# An antibody Fv against a VapC45 PIN-like domain protein

The surface this antibody covers is mostly β-strand, with an exposed loop alongside. It offers a hydrophobic patch built around isoleucines, some acidic side chains, and a basic patch of arginines. It belongs to the VapC45 PIN like domain-containing protein from Caudoviricetes.

Target sequence: MARHRQKPDLVDARQFTGGHENAEALLIWLKSKGCDADWVDNQSVLDIHLVERLQFIAPGSESIIRSAYRKDWIVLKGTNNWRIFSDRSFRERFEKI

Starting Fv: VH: EVQLVESGAEVKKPGSSVKVSCKASGGTLKFLLISWVRQAPGQGLEWMGRIVRSSGGARYAQKFQGRVTITADESTSTAYMELSSLRSEDTAVYYCAREDPVGDIDIMAYWGQGTTVTVSS VL: QSALTQPASVSGSLGQSVTISCTGTSSDIGDYDYVSWYQQHPGKAPNLMIYDDLRASGVSNRFSGSKSGNTASLTISGLQAEDEADYYCSSSDDSGKFVFGGGTKLTVL

All structures and binding changes here come from computer prediction, with nothing measured at the bench. Numbering is sequential along each chain. Antibody residues are marked heavy or light, and the rest are the target's.

In the starting model, heavy F31, L33, V52 and P101 gather around target I65. Heavy K30 pairs with target D36, while heavy D104 reaches target R66 and R83. Each mutant is compared with the baseline, the best design up to that point.

## 1. Heavy P to H at position 101

My read on this swap is a probable loss in predicted affinity. Heavy P101, in CDR-H3, rests against target I65 while its backbone hydrogen-bonds to target S67. With histidine there is no reliable pose, so I can only infer that the larger, polar ring suits this spot poorly.

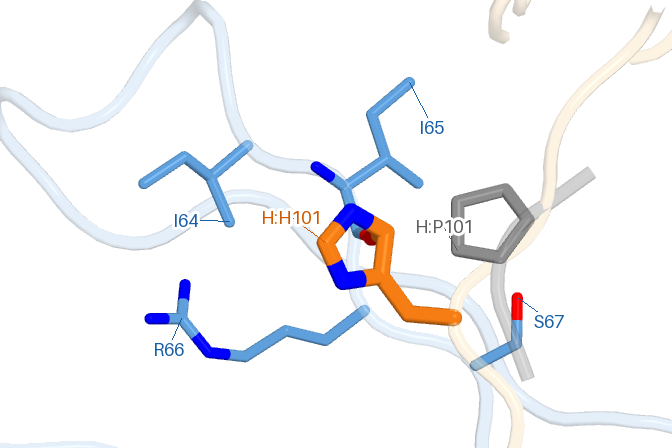
Heavy P to H at position 101, with the old side chain gray, the new one orange, and target I64, I65, R66 and S67 blue. Each close-up shows one of several predicted models, with close polar atoms joined by dashes; the text goes by what most predictions agree on, which may be fewer bonds.

## 2. Heavy L to Q at position 29

When this swap is modeled, the complex is essentially unaffected. Glutamine lies against target V40 as the CDR-H1 leucine does, presumably using its methylene groups, though heavy R50 loses contact with target S63. The baseline keeps leucine.

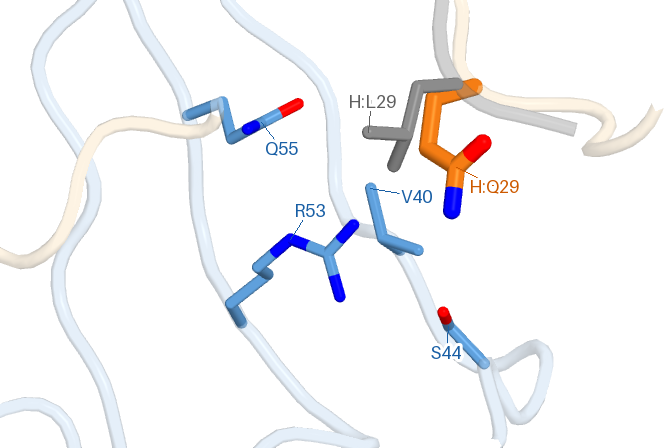
Heavy L to Q at position 29, with target V40, S44, R53 and Q55.

## 3. Heavy K to N at position 30, P to M at 101 and G to T at 103

As I see it, this mutant is a predicted loss for binding. In the baseline, heavy K30 forms a salt bridge with target D36, and heavy P101 and G103 both hold target S67 through their backbones. The mutant has no dependable pose. Either the missing charge or the altered CDR-H3 could be responsible.

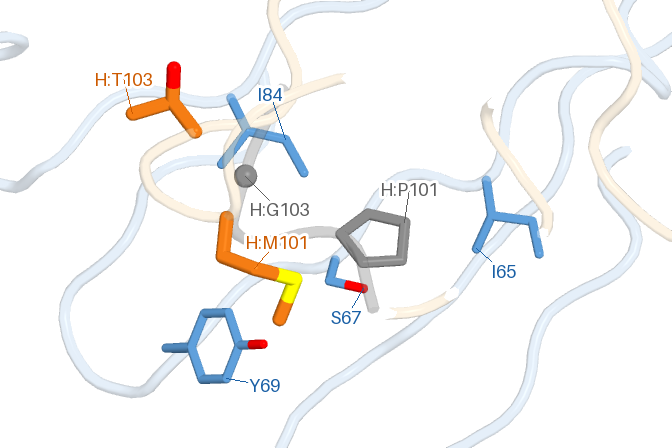
Heavy G to T at position 103 and P to M at 101, with target I65, S67, Y69 and I84.

## 4. Heavy V to I at position 52 and I to V at 107

Predicted affinity after these swaps turns out lower. Heavy V52, in CDR-H2, sits against target S63 and I65, whereas heavy I107 has no consistent partner. Both swaps are conservative, yet the docking becomes uncertain, and the contacts don't explain why.

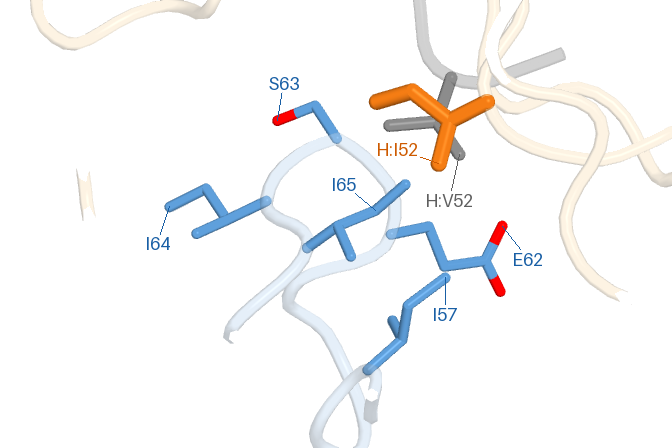
Heavy V to I at position 52, with target I57, E62, S63 and I65.

## 5. Heavy G to V at position 103 and light D to S at 31

I read this prediction as a likely drop in affinity. Heavy G103 bonds backbone to backbone with target S67, while light D31 only grazes target R93. I suspect a branched valine hinders that close approach, but there is no trustworthy pose, and the swaps come together.

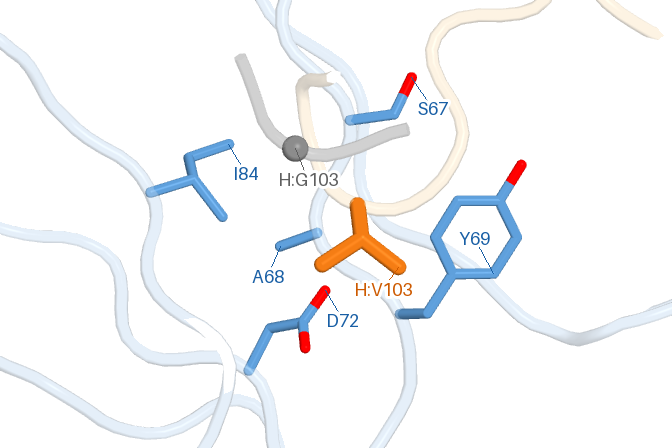
Heavy G to V at position 103, laid onto the baseline pose, with target S67, A68, Y69 and I84.

## 6. Heavy F to Y at position 31, D to S at 104 and A to Q at 109

When these swaps are modeled, the complex is destabilized. Heavy F31 normally spreads across target D36, A37, D38, Q55, I57 and I65, and heavy D104 pairs with target R66 and R83. Heavy A109 makes no lasting contact. No clear pose emerges, and both burying a hydroxyl and removing a charge are plausible costs.

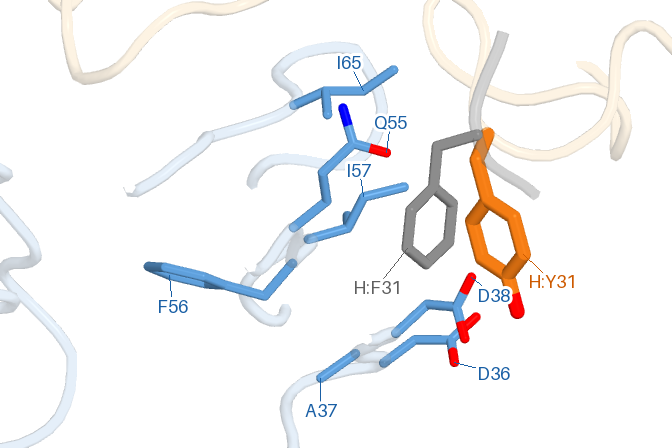
Heavy F to Y at position 31, laid onto the baseline pose, with target D36, Q55, I57 and I65.

## 7. Heavy L to D at position 33

To my eye, this swap is a loss for predicted binding. Heavy L33 makes a hydrophobic contact with target I65. The mutant can't be placed confidently, probably because aspartate would have to shed water beside a side chain that offers its charge nothing.

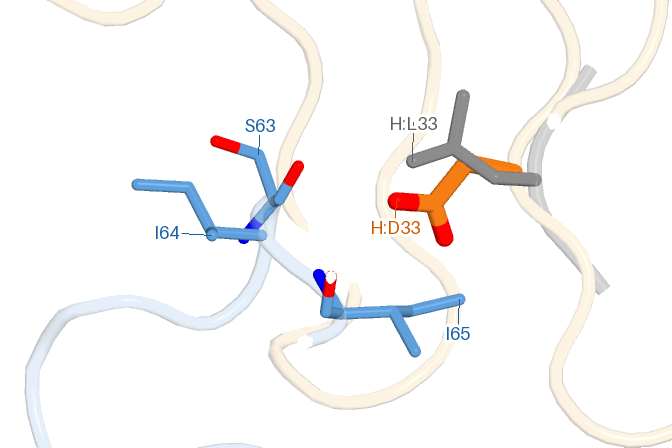
Heavy L to D at position 33, laid onto the baseline pose, with target S63, I64 and I65.

## 8. Heavy G to Q at position 57, R to N at 59 and D to Q at 100

Computed affinity for this mutant comes out lower. The original residues only skim the surface: heavy G57 near target E62 and S63, heavy R59 near target S63, and heavy D100 near target R53 and Q55. Losing an acid near that arginine might matter, but the new pose is too uncertain to tell.

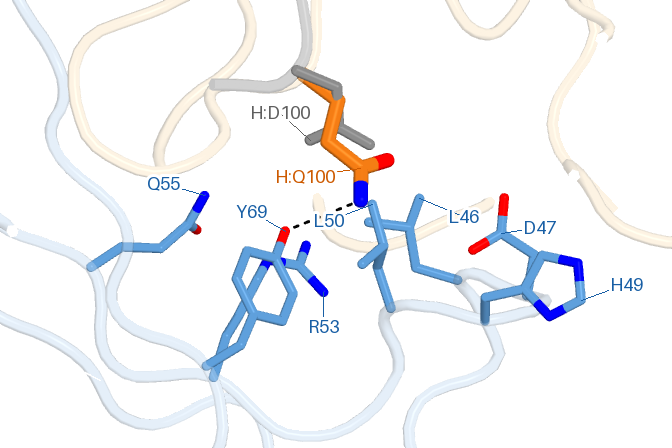
Heavy D to Q at position 100, with target H49, R53, Q55 and Y69.

## 9. Heavy F to Y at position 31 and Y to A at 110

My reading is that modeled affinity probably falls. Heavy Y110 only brushes target H49, so the broad contact of heavy F31 is the more obvious suspect. Both mutants with tyrosine there lack a settled pose, though neither tests it alone.

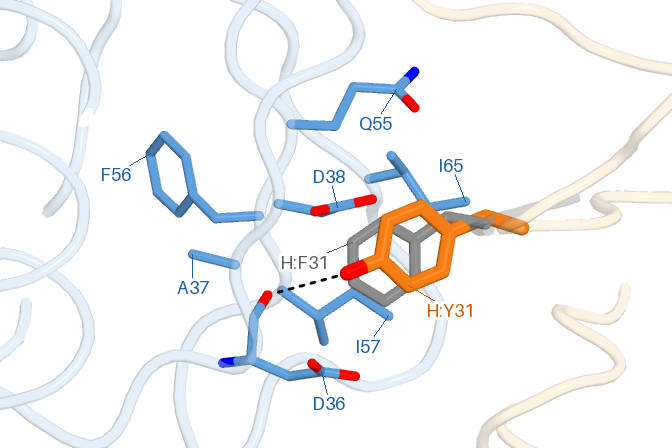
Heavy F to Y at position 31, with target D36, Q55, F56, I57 and I65.

## 10. Light G to I at position 96

Modeled with this swap, the complex is about as stable as before. Light G96, in CDR-L3, grazes target I64, and isoleucine finds no steady partner. Heavy R50 comes off target S63, and heavy D104 loses its bonds to target R66 and the I84 backbone, apparently at little cost. The swap is not kept.

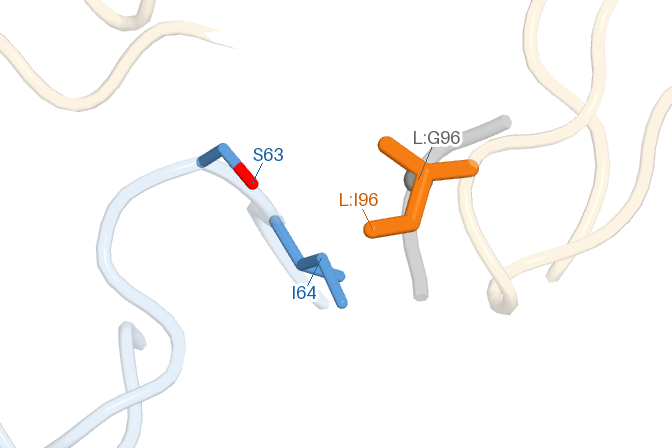
Light G to I at position 96, with target S63 and I64.

## 11. Heavy L to I at position 33 and P to S at 101

The way I see it, this pair is a predicted gain for binding. Heavy I33 still lies against target I65. Heavy S101 keeps proline's contacts and adds hydrogen bonds to target S67 and the I65 backbone. A small hydroxyl seems well matched to these polar groups, though the swaps can't be credited separately.

Elsewhere, heavy T28 bonds to target N42, heavy F31 reaches target F56, and heavy R50 trades packing against target S63 for a bond to its backbone. Heavy S55 lets go of target E62. This mutant becomes the baseline.

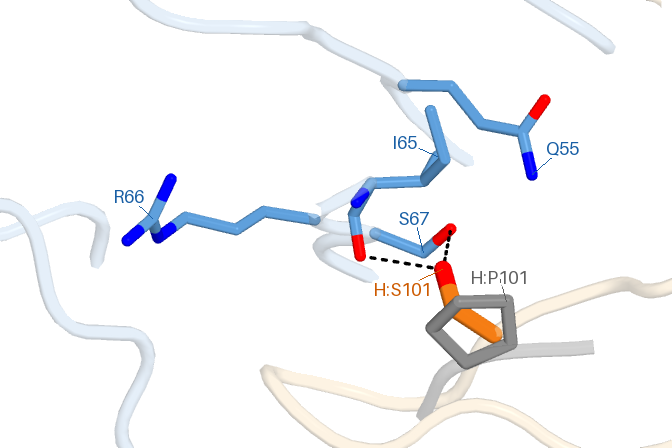
Heavy P to S at position 101, with target Q55, I65, R66 and S67.

## 12. Heavy V to L at position 52 and S to H at 101

Predicted affinity after these swaps turns out far lower. Heavy V52 contacts target E62, S63 and I65, and heavy S101 bonds to target I65 and S67. No convincing pose remains. Histidine also fares poorly alone in mutant 1, which makes it my main suspect.

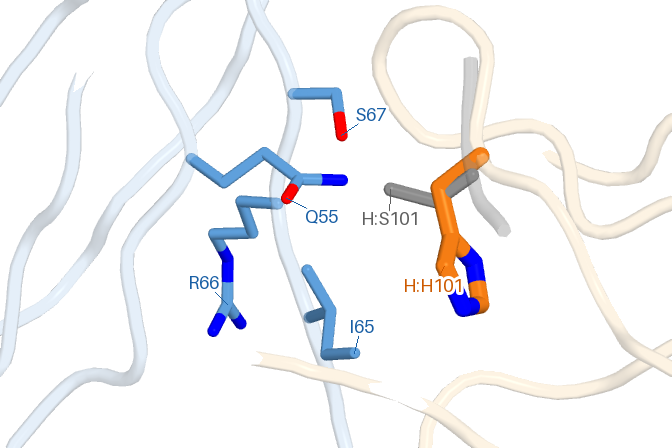
Heavy S to H at position 101, with target Q55, I65, R66 and S67.

## 13. Heavy G to K at position 56 and Y to I at 110

My read here is probably a large loss in predicted affinity. Heavy G56 only skirts target E62 and S63, as heavy Y110 does target Q43 to V45. Such faint contacts don't explain the drop or the unresolved pose. Either residue may help shape its own loop.

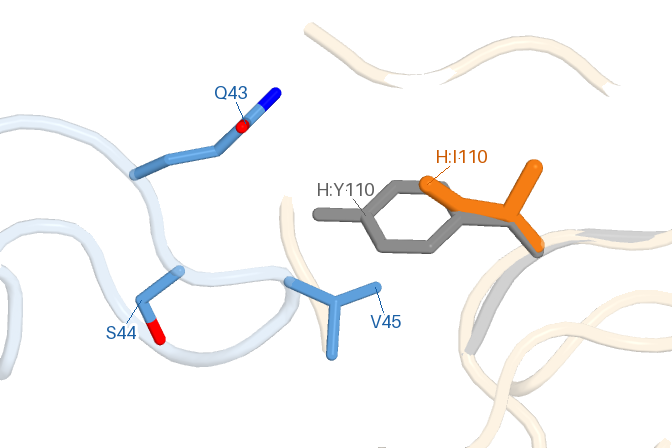
Heavy Y to I at position 110, laid onto the baseline pose, with target Q43, S44 and V45.

## 14. Heavy F to G at position 31 and G to V at 103

When this pair is modeled, the complex is severely destabilized. One swap removes the ring covering target D36, Q55, F56 and I57. The other adds bulk where the backbone meets target S67. Either could plausibly account for the lack of a firm pose.

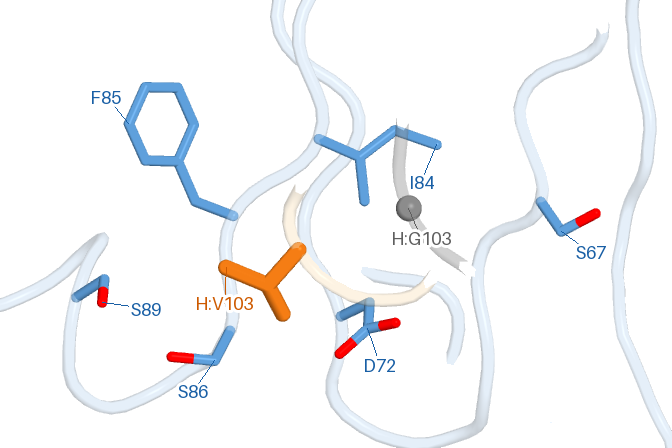
Heavy G to V at position 103, with target S67, D72, I84 and F85.

## 15. Heavy V to L at position 52, G to T at 57 and D to E at 100

I see this mutant as a gain for modeled binding. The pose shifts, leaving heavy L52 against target S63 alone and heavy T57 just touching target E62 and S63. In the baseline, heavy D100 has a salt bridge to target R53 and a hydrogen bond to target Q55, whereas the glutamate only grazes that arginine.

Light Y34 gains a hydrogen bond to target R83, but heavy R98 comes near the like-charged target R53. Heavy T28, F31 and R53 lose their respective contacts with target N42, F56 and D36. These contacts don't account for the improvement. All three swaps join the baseline.

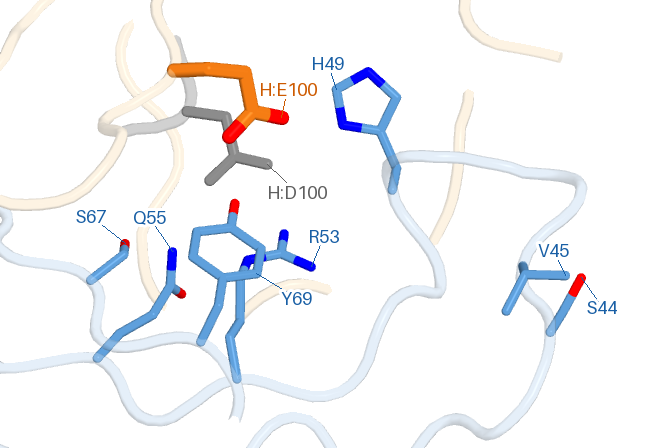
Heavy D to E at position 100, with target H49, R53, Q55 and Y69.

## 16. Heavy S to F at position 101 and D to S at 104

Expected affinity following these swaps is lower. Heavy F101 still contacts target I65 and keeps a backbone bond to target S67, but it cannot make serine's side-chain hydrogen bonds. Heavy S104 merely brushes target R66, giving up the salt bridges and the hold on target I84. Light Y34 also loses target R83. I infer that the missing polar contacts are the cost.

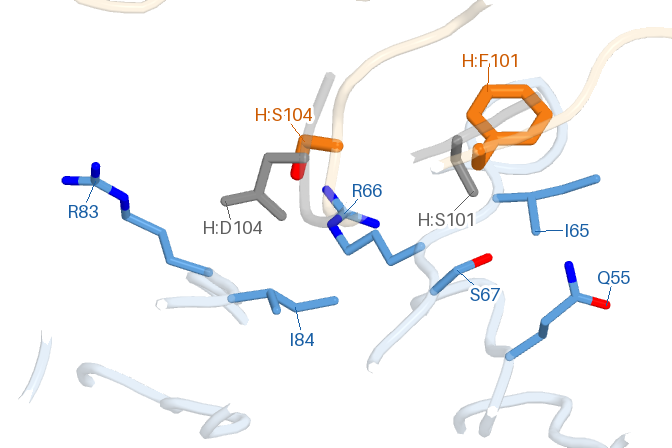
Heavy S to F at position 101 and D to S at 104, with target I65, R66, S67, R83 and I84.

## 17. Heavy E to N at position 99

My read on this swap is a probable gain in predicted affinity. Neither side chain touches the target consistently, so direct contact offers no explanation. Removing the charge may help CDR-H3 settle into its bound shape. The swap is kept.

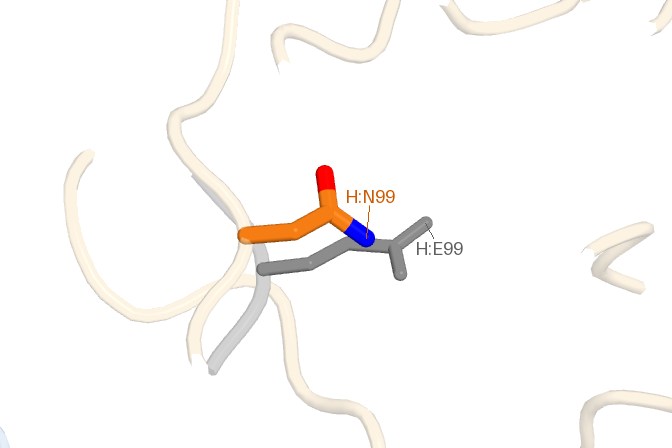
Heavy E to N at position 99, with no target residue near enough to draw.

## The resulting design

Mutant 17 is the best overall, with far better predicted binding than the start, although its modeled interface is only moderately certain. It carries heavy I33, L52, T57, N99, E100 and S101.

Final Fv: VH: EVQLVESGAEVKKPGSSVKVSCKASGGTLKFLIISWVRQAPGQGLEWMGRILRSSGTARYAQKFQGRVTITADESTSTAYMELSSLRSEDTAVYYCARNESVGDIDIMAYWGQGTTVTVSS VL: QSALTQPASVSGSLGQSVTISCTGTSSDIGDYDYVSWYQQHPGKAPNLMIYDDLRASGVSNRFSGSKSGNTASLTISGLQAEDEADYYCSSSDDSGKFVFGGGTKLTVL

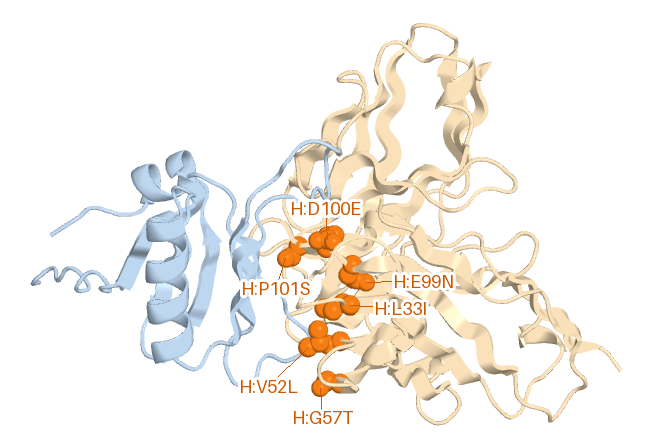
The whole final complex, with the target pale blue, the antibody pale orange, and side chains that differ from the start as orange spheres.

## What this target wants

The predictions favor hydrophobic cover over target I57, I65 and the neighboring loop: phenylalanine at heavy 31, with aliphatic side chains at heavy 33 and 52. Beside target S67 they favor small residues, with serine at heavy 101 for hydrogen bonding and glycine at heavy 103 for close backbone contact.

Around that core, the best model matches charges: heavy K30 with target D36, heavy E100 with target R53, and heavy D104 with target R66 and R83. Neutral asparagine is preferred to glutamate at heavy 99, while heavy 29 and light 96 tolerate the swaps tried.

The clearest things to avoid are aspartate at heavy 33 and histidine at heavy 101. Combined swaps also argue, less directly, against replacing heavy F31, putting other large residues at heavy 101, adding a branched side chain at heavy 103, or removing the acid at heavy 104.